# Shaping a minibinder against a DUF3421 protein

This site on a DUF3421 domain-containing protein from Schistosomatidae posed a mixed chemical problem. A helix lined with nonpolar side chains lay beside loops and strands with exposed backbone groups, so a binder faced both greasy surface to cover and hydrogen bonds to satisfy.

Target sequence: MLCISQIKFIVYKQLEKTMAKVGKGIQLPLSWIPGSSGCYPHNAVNVEDVYVIRSKHGGELLPGKLIPAHGRCYCPYDGKELQSNDYEVLCDSSVPGTVKGYGWEEASGGHIPKNAIVAGISKDGSPLYVVKGYVGGELCIGKLHDGHPCAYLPWGGKENRVDEYDVLVWRKH

Starting binder, 63 residues: NELEEFIAELKELKKDFKRNVADQAELAKRLGDEEYRREILADGRVVIKTFEEIIEKLERMAQ

A model of the two together, with the target as the first chain:
């Protein structure tokens, strides 16, 4: 007879294995959950307390950063750092005790790693990817356009062009 | 009891997973990538079936 903790372990391991088999570019253990005004769910993906978000603007779906104390998100757009109170937060929906199915991969010069997670869509219908990097000594999260020679990070009211960045990628384990 | 609480938790995880599959399929559609959309839905069905089989087994254990 199995106790509840043994049952949970077996079940979570089976689900983890099934979810780990889903193909690249499919982000099934990650979810985009609506948020507003600096709020985020407990399973929100973050780096140094800067949260990964996406926000709609002008028919685009833009990756960006959430700084909860500011009560808003920031997305790089058209040379500017767009602010919004409404966004979707990237959350780790995997079962408890699983190895993370995502990570960060170093890249440069507009290179998009093979397993880059598609987070958004530009005005011309091209995919947008999530990146992180530092501007002014501060961690920022922004976007990488398919076909562009650099990434874009929101900081200081500007859309900052950066040649070196880390890309959010899907990892199989 | 603890088993019934676990079953309820799994049902909520399944519900969240189904919404995630639908959201990703919609993004793939907007990108015009039908092959990717079909792959999302097919992989999603496999995981959803696994949830359902586990929940059914645990419900039988709880009775």

The binder's first helix ran from target Ile4 past Leu28 to Ile121, while its second lay along the target helix and the loop around Ile26. All structures and binding outcomes here were computed, not measured. Each step changed the best binder so far, the incumbent, and only improvements were carried forward.

## Step 1

Binder isoleucine 40, which rested against target Ile26, was changed to methionine. Versus the incumbent, the variant was predicted to bind about equally well. Methionine kept that contact, suggesting that either nonpolar side chain could serve.

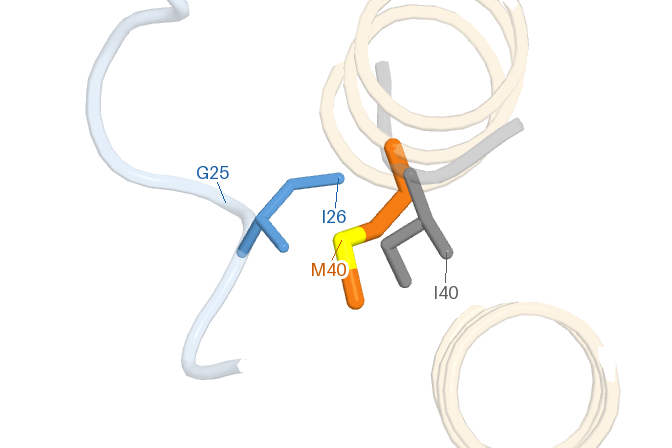
Isoleucine 40 to methionine near target Gly25 and Ile26, with the old side chain gray, the new one orange and target residues blue. Each close-up shows one of several predicted models, with close polar atoms joined by dashes; the text follows the consensus of the predictions, so the two can differ.

## Step 2

This step changed phenylalanine 17 to glutamine and phenylalanine 51 to tryptophan. Both rings had touched target Met19, the first also meeting Leu28 and the second Leu15. The pair seemed to leave predicted affinity intact.

Gln17 hydrogen-bonded to the backbone of target Leu28, and Trp51 touched target Leu15 and Val95. Neither reached Met19, so gains and losses may have cancelled.

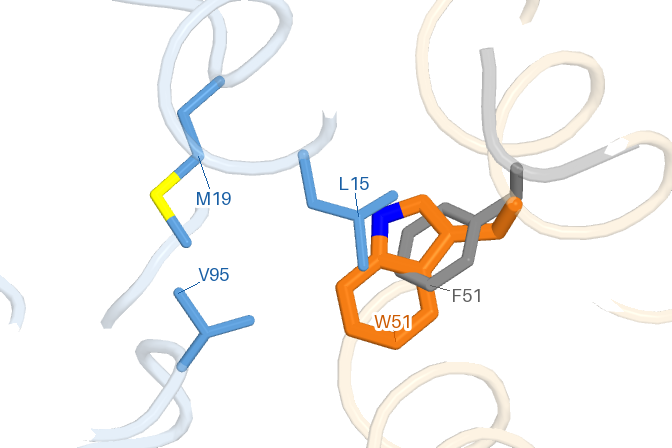
Phenylalanine 51 to tryptophan, with target Leu15, Met19 and Val95.

## Step 3

Leucine 31, lying against target Ile121 and Pro127, was changed to methionine. The computed binding outlook was likely neutral. Methionine kept both partners, probably because it is flexible and similar in size.

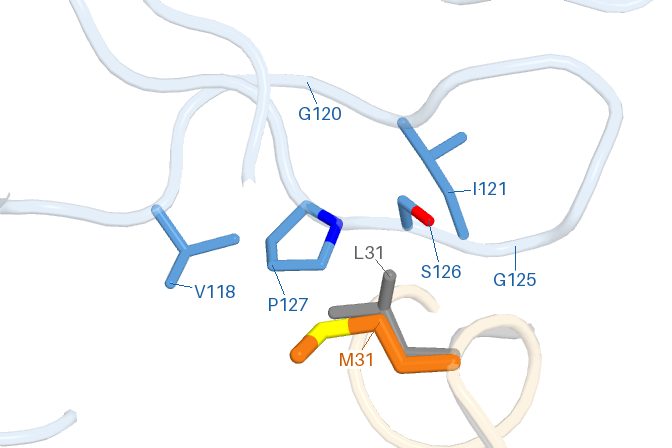
Leucine 31 to methionine beside target Ile121 and Pro127.

## Step 4

Asparagine 20, hydrogen-bonded to the target backbone at Gln27, Leu28 and Leu30, was changed to serine. What this produced in the model was essentially unaltered binding. Serine retained the bonds to Leu28 and Leu30, so a small hydroxyl apparently could stand in for the amide.

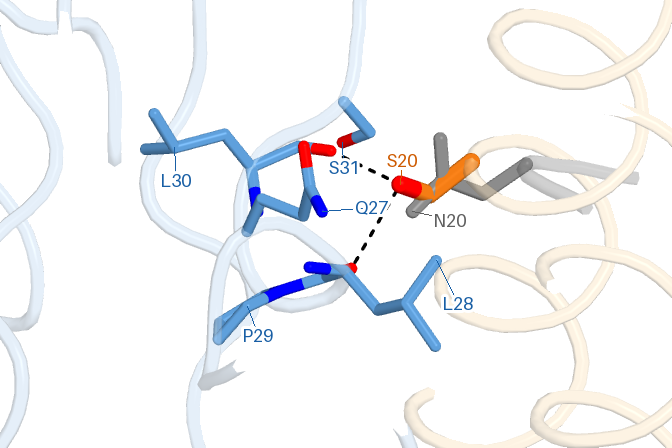
Asparagine 20 to serine along target Gln27 through Ser31.

## Step 5

Aspartate 16 was changed to leucine, and tyrosine 36 to phenylalanine. The aspartate had no steady partner; the tyrosine touched target Gly25 and Ile26, bonding to the glycine's backbone. Against the incumbent, the pair was predicted to bind better, and both changes were kept.

Leu16 settled against target Ser31, Ile33 and Ser93, while Phe36 lost the hydrogen bond and only grazed target Lys24. The leucine's new packing offered a plausible explanation, but neither change was tested alone.

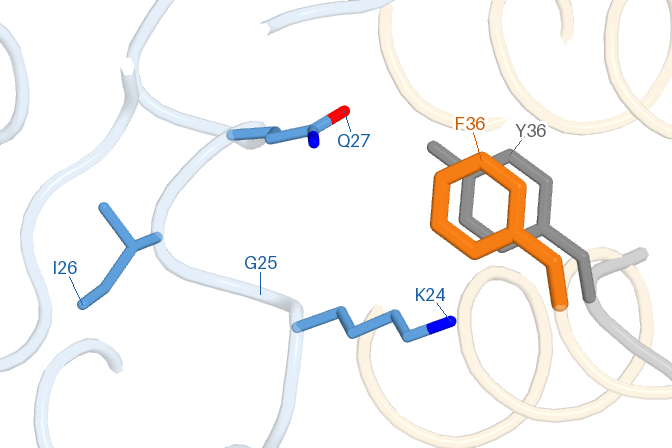
Tyrosine 36 to phenylalanine beside target Lys24 through Gln27.

## Step 6

Next came leucine 13 to arginine and aspartate 43 to alanine. The leucine had brushed target Ser93 and Val95, and the aspartate lay against target Val22. Together the changes seemed to enhance predicted affinity greatly, giving a new incumbent.

Arg13 packed against target Val95 and bonded to the backbone of Ser94, while Ala43 stayed on target Val22. Arginine's reach, the removal of a charge from a nonpolar contact, or both could have helped.

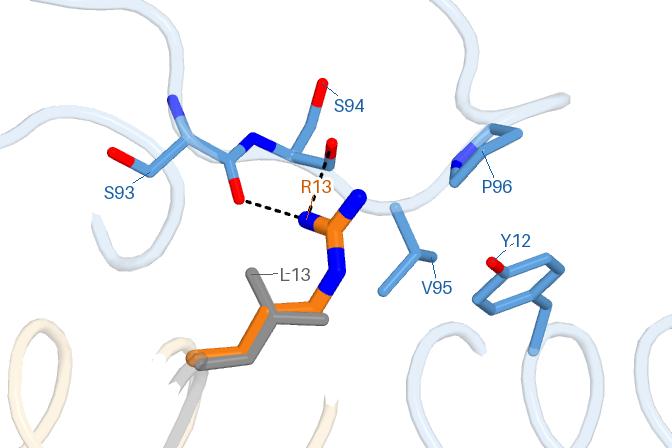
Leucine 13 to arginine near target Ser93, Ser94 and Val95.

## Step 7

Glutamate 39, which skimmed target Ile26, was changed to arginine. The predicted binding outlook was likely positive, and the change joined the incumbent. Arg39 hydrogen-bonded to the backbone of target Lys24. Unlike glutamate, arginine can donate to a carbonyl, which may explain the gain.

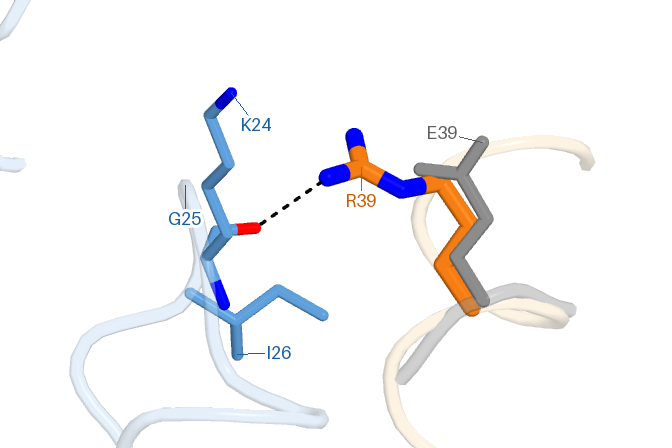
Glutamate 39 to arginine beside target Lys24, Gly25 and Ile26.

## Step 8

Glutamate 2, in contact with target Ile4, was changed to alanine. The modelled result was much the same binding. Alanine still touched Ile4, suggesting that the acid group contributed little.

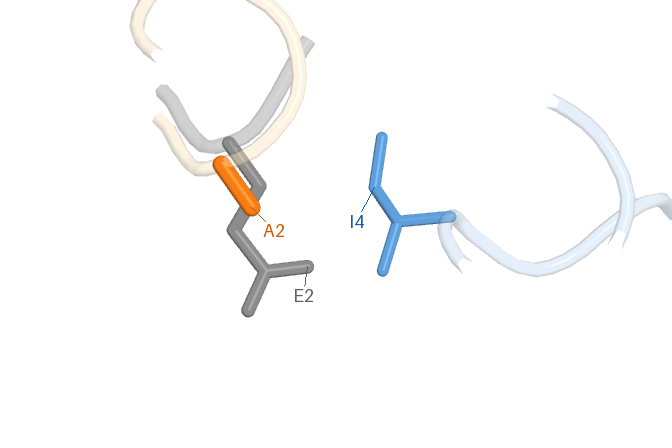
Glutamate 2 to alanine beside target Ile4.

## Step 9

Arginine 19 was changed to glycine, and asparagine 20 to tyrosine. Both had bonded to the target backbone, the former at Trp32 and the latter at Leu28 and Leu30. Versus the incumbent, the variant was predicted to bind far worse.

No reliable bound arrangement emerged, so there were no contacts to interpret. Glycine may have loosened the helix, or tyrosine may have been too bulky for a spot that accepted serine.

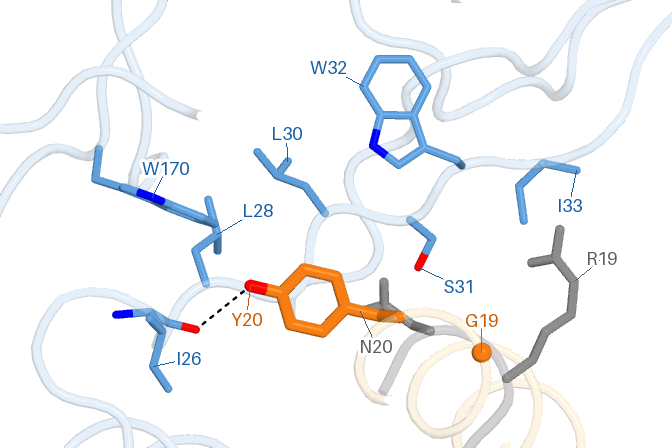
Arginine 19 to glycine and asparagine 20 to tyrosine, with target Leu28, Leu30 and Trp32.

## Step 10

This step changed glutamate 9 to leucine and leucine 27 to phenylalanine. The glutamate had hydrogen-bonded to target Tyr12, and Leu27 had touched target Ile121. The pair seemed to diminish predicted affinity sharply.

Leu9 scarcely reached the tyrosine. Phe27 spread over target Val118, Ala119 and Ile121, but binder Arg30 lost its bond to target Gly59. Lost hydrogen bonds or crowding by the ring might have outweighed the extra packing.

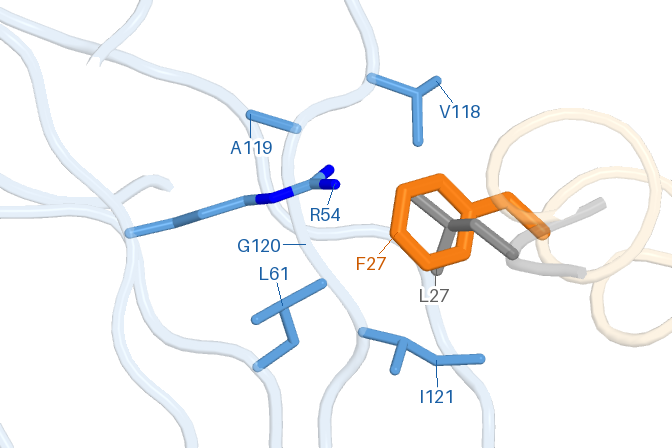
Leucine 27 to phenylalanine near target Val118, Ala119 and Ile121.

## Step 11

Glutamate 9 was changed to isoleucine, and arginine 39 to tyrosine. Their hydrogen-bond partners had been target Tyr12 and the Lys24 backbone, respectively. The computed binding outlook was strongly negative.

Ile9 made no lasting contact, whereas Tyr39 bonded to the target backbone from Val22 through Lys24 and lay along the loop. Losing Glu9 again made that change the likelier cause, though the tyrosine could not be cleared.

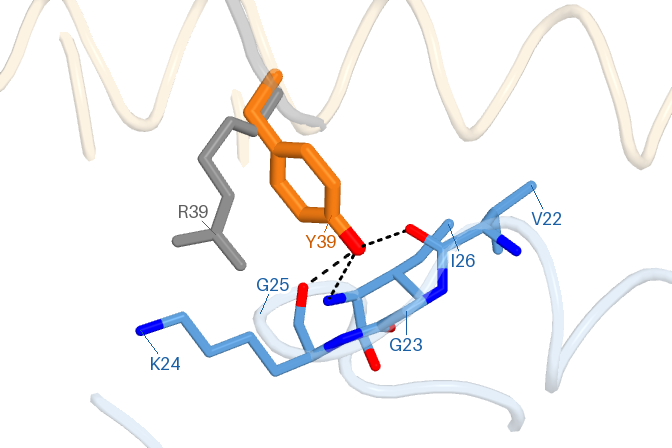
Arginine 39 to tyrosine along target Val22 through Ile26.

## Step 12

Leucine 3 and phenylalanine 6 were both changed to aspartate. The leucine had touched target Ile4, and the ring had covered target Ile7, Lys8, Val11 and Tyr12. What the pair produced was much weaker predicted binding.

Asp3 stayed against target Ile4, while Asp6 kept only target Lys8, forming a salt bridge. That attraction probably could not repay the loss of nonpolar cover.

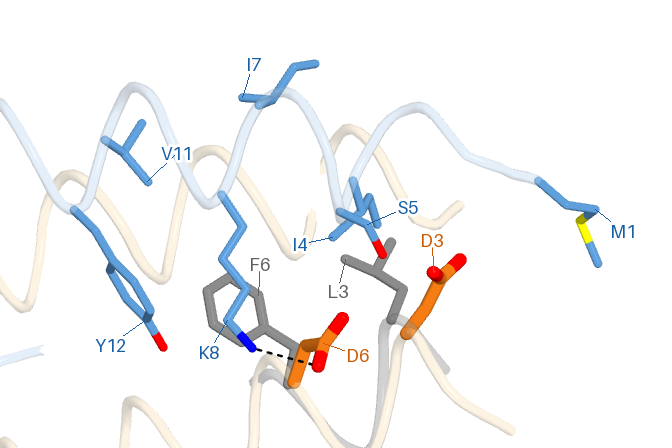
Leucine 3 and phenylalanine 6 to aspartate, with target Ile4, Ile7, Lys8 and Val11.

## Step 13

Leucine 31 was changed to phenylalanine, and isoleucine 54 to leucine. The first had met target Ile121 and Pro127, the second target Val11, Gln14 and Leu15. Compared with the incumbent, this design was expected to bind far worse.

Leu54 kept the same partners, but Phe31 left its patch for target Lys172, and binder Arg30 lost its backbone bond. The ring may not have fitted where methionine had, although leucine's different branching could also have mattered.

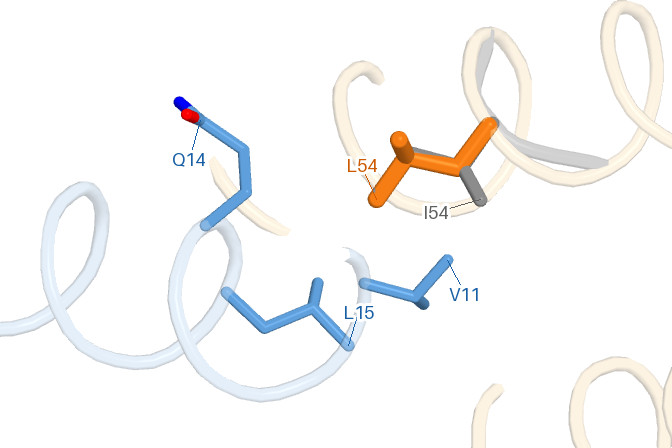
Isoleucine 54 to leucine near target Val11, Gln14 and Leu15, with the old binder overlaid on the new pose.

## Step 14

Valine 46, resting on target Val22, was changed to leucine. This seemed to diminish predicted affinity. Leucine touched the same residue, so the contacts did not explain the decline.

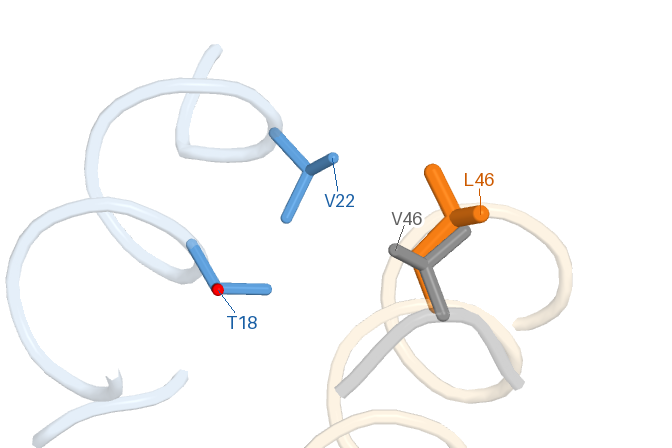
Valine 46 to leucine beside target Thr18 and Val22.

## Step 15

Glutamate 2 was changed to leucine, and leucine 3 to methionine; both had touched target Ile4. The modelled binding outlook was likely neutral. Both contacts survived and Met3 also reached target Ile7, suggesting that extra packing at this tip was worth little.

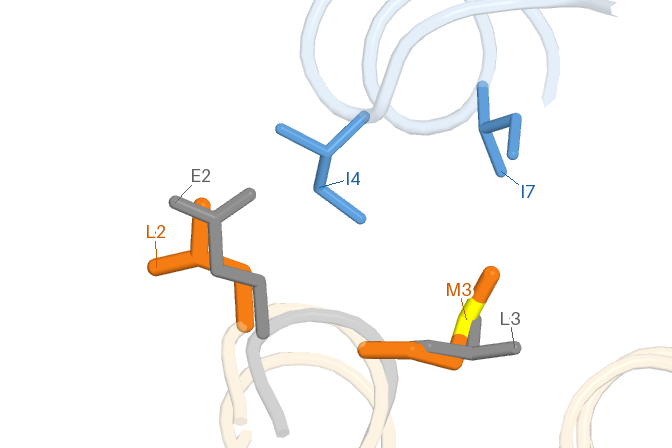
Glutamate 2 to leucine and leucine 3 to methionine, with target Ile4 and Ile7.

## Step 16

Phenylalanine 6 was changed to tyrosine, and glutamate 9 to methionine. Both had engaged target Tyr12, the ring also covering Ile7, Lys8 and Val11. The changes produced far weaker binding in the model.

Tyr6 kept the ring's partners except Tyr12, and Met9 turned to target Val95 and Pro96. Abandoning Tyr12 was a plausible cause, though the two effects could not be separated.

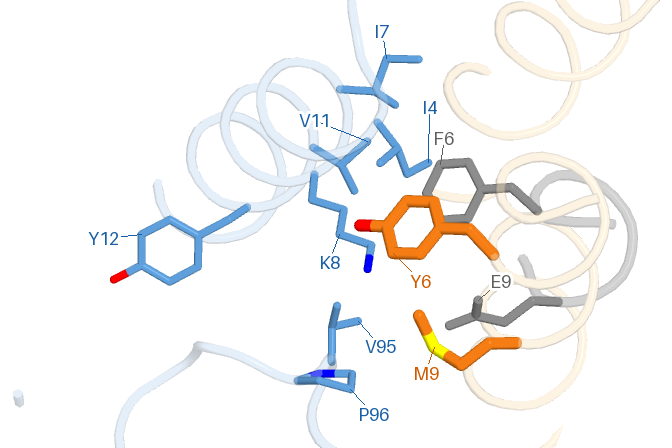
Phenylalanine 6 to tyrosine and glutamate 9 to methionine, with target Val11, Tyr12, Val95 and Pro96.

## Step 17

This step changed glutamate 2 to aspartate and aspartate 23 to asparagine. Glu2 had touched target Ile4, while Asp23 formed a salt bridge with target Arg54, close to the target's like-charged Glu88. Versus the incumbent, the pair was predicted to bind far worse.

Asp2 kept its contact, but Asn23 only brushed target Trp32, Arg54 and Glu88. Since position 2 had tolerated other changes, the lost salt bridge was the likelier cause.

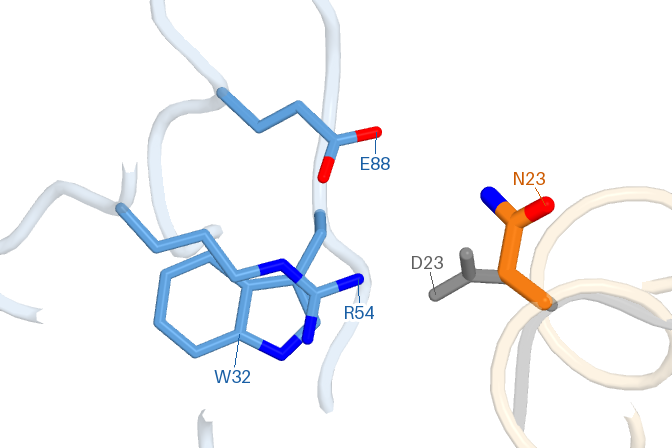
Aspartate 23 to asparagine near target Trp32, Arg54 and Glu88.

## Step 18

Aspartate 23, the partner of target Arg54, was changed to alanine. This seemed to diminish predicted affinity severely. Ala23 merely grazed target Val118, and binder Asn20 lost its bond to target Leu28. This lone change suggested that attraction to Arg54 outweighed any repulsion from target Glu88.

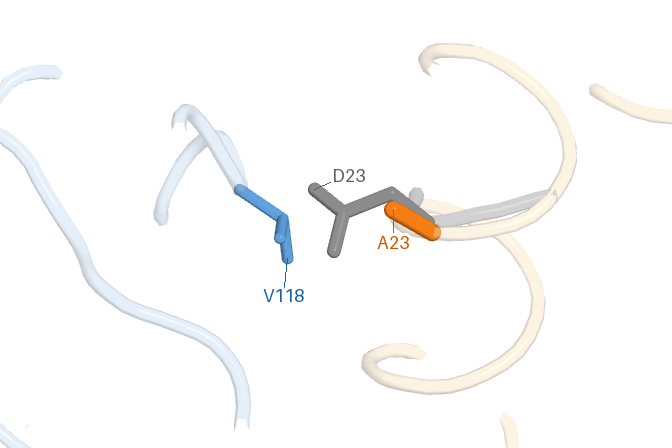
Aspartate 23 to alanine near target Val118, with the old binder overlaid on the new pose.

## What the predictions favored

The best design came from step 7 and was predicted to bind far better than the start, with a confidently modelled interface. It carried Arg13, Leu16, Phe36, Arg39 and Ala43.

Final sequence: NELEEFIAELKERKKLFKRNVADQAELAKRLGDEEFRRRILAAGRVVIKTFEEIIEKLERMAQ

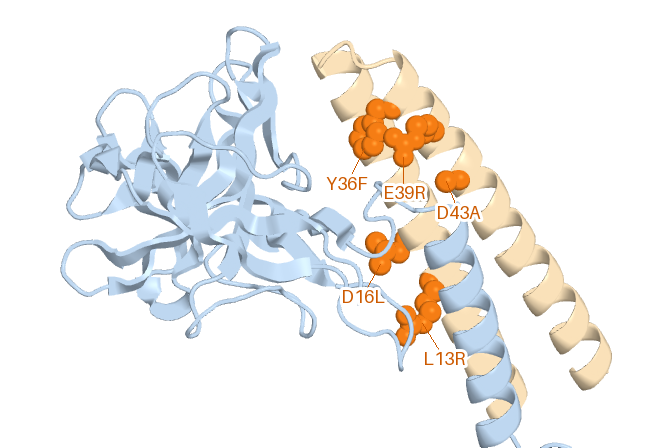
The final complex, with the target pale blue, the binder pale orange and changed side chains as orange spheres.

The predictions favored nonpolar cover for the target helix, supplied by binder Phe6, Leu10, Phe51 and Ile54, and leucine or methionine at position 31. They also favored well-placed polar groups: aspartate at 23 facing target Arg54, probably glutamate at 9 facing target Tyr12, a small hydrogen-bonding residue at 20, and arginine at 39 reaching the loop backbone. Binder Leu16 with Phe36, and Arg13 with Ala43, helped as pairs.

The clearest changes to avoid were removing the charge at 23 and putting leucine at 46. Paired changes also cautioned against acids at 3 and 6, nonpolar residues at 9, glycine at 19, and aromatic rings at 20, 27 or 31. Added contacts did not make up for disrupting the pairings with target Tyr12 and Arg54.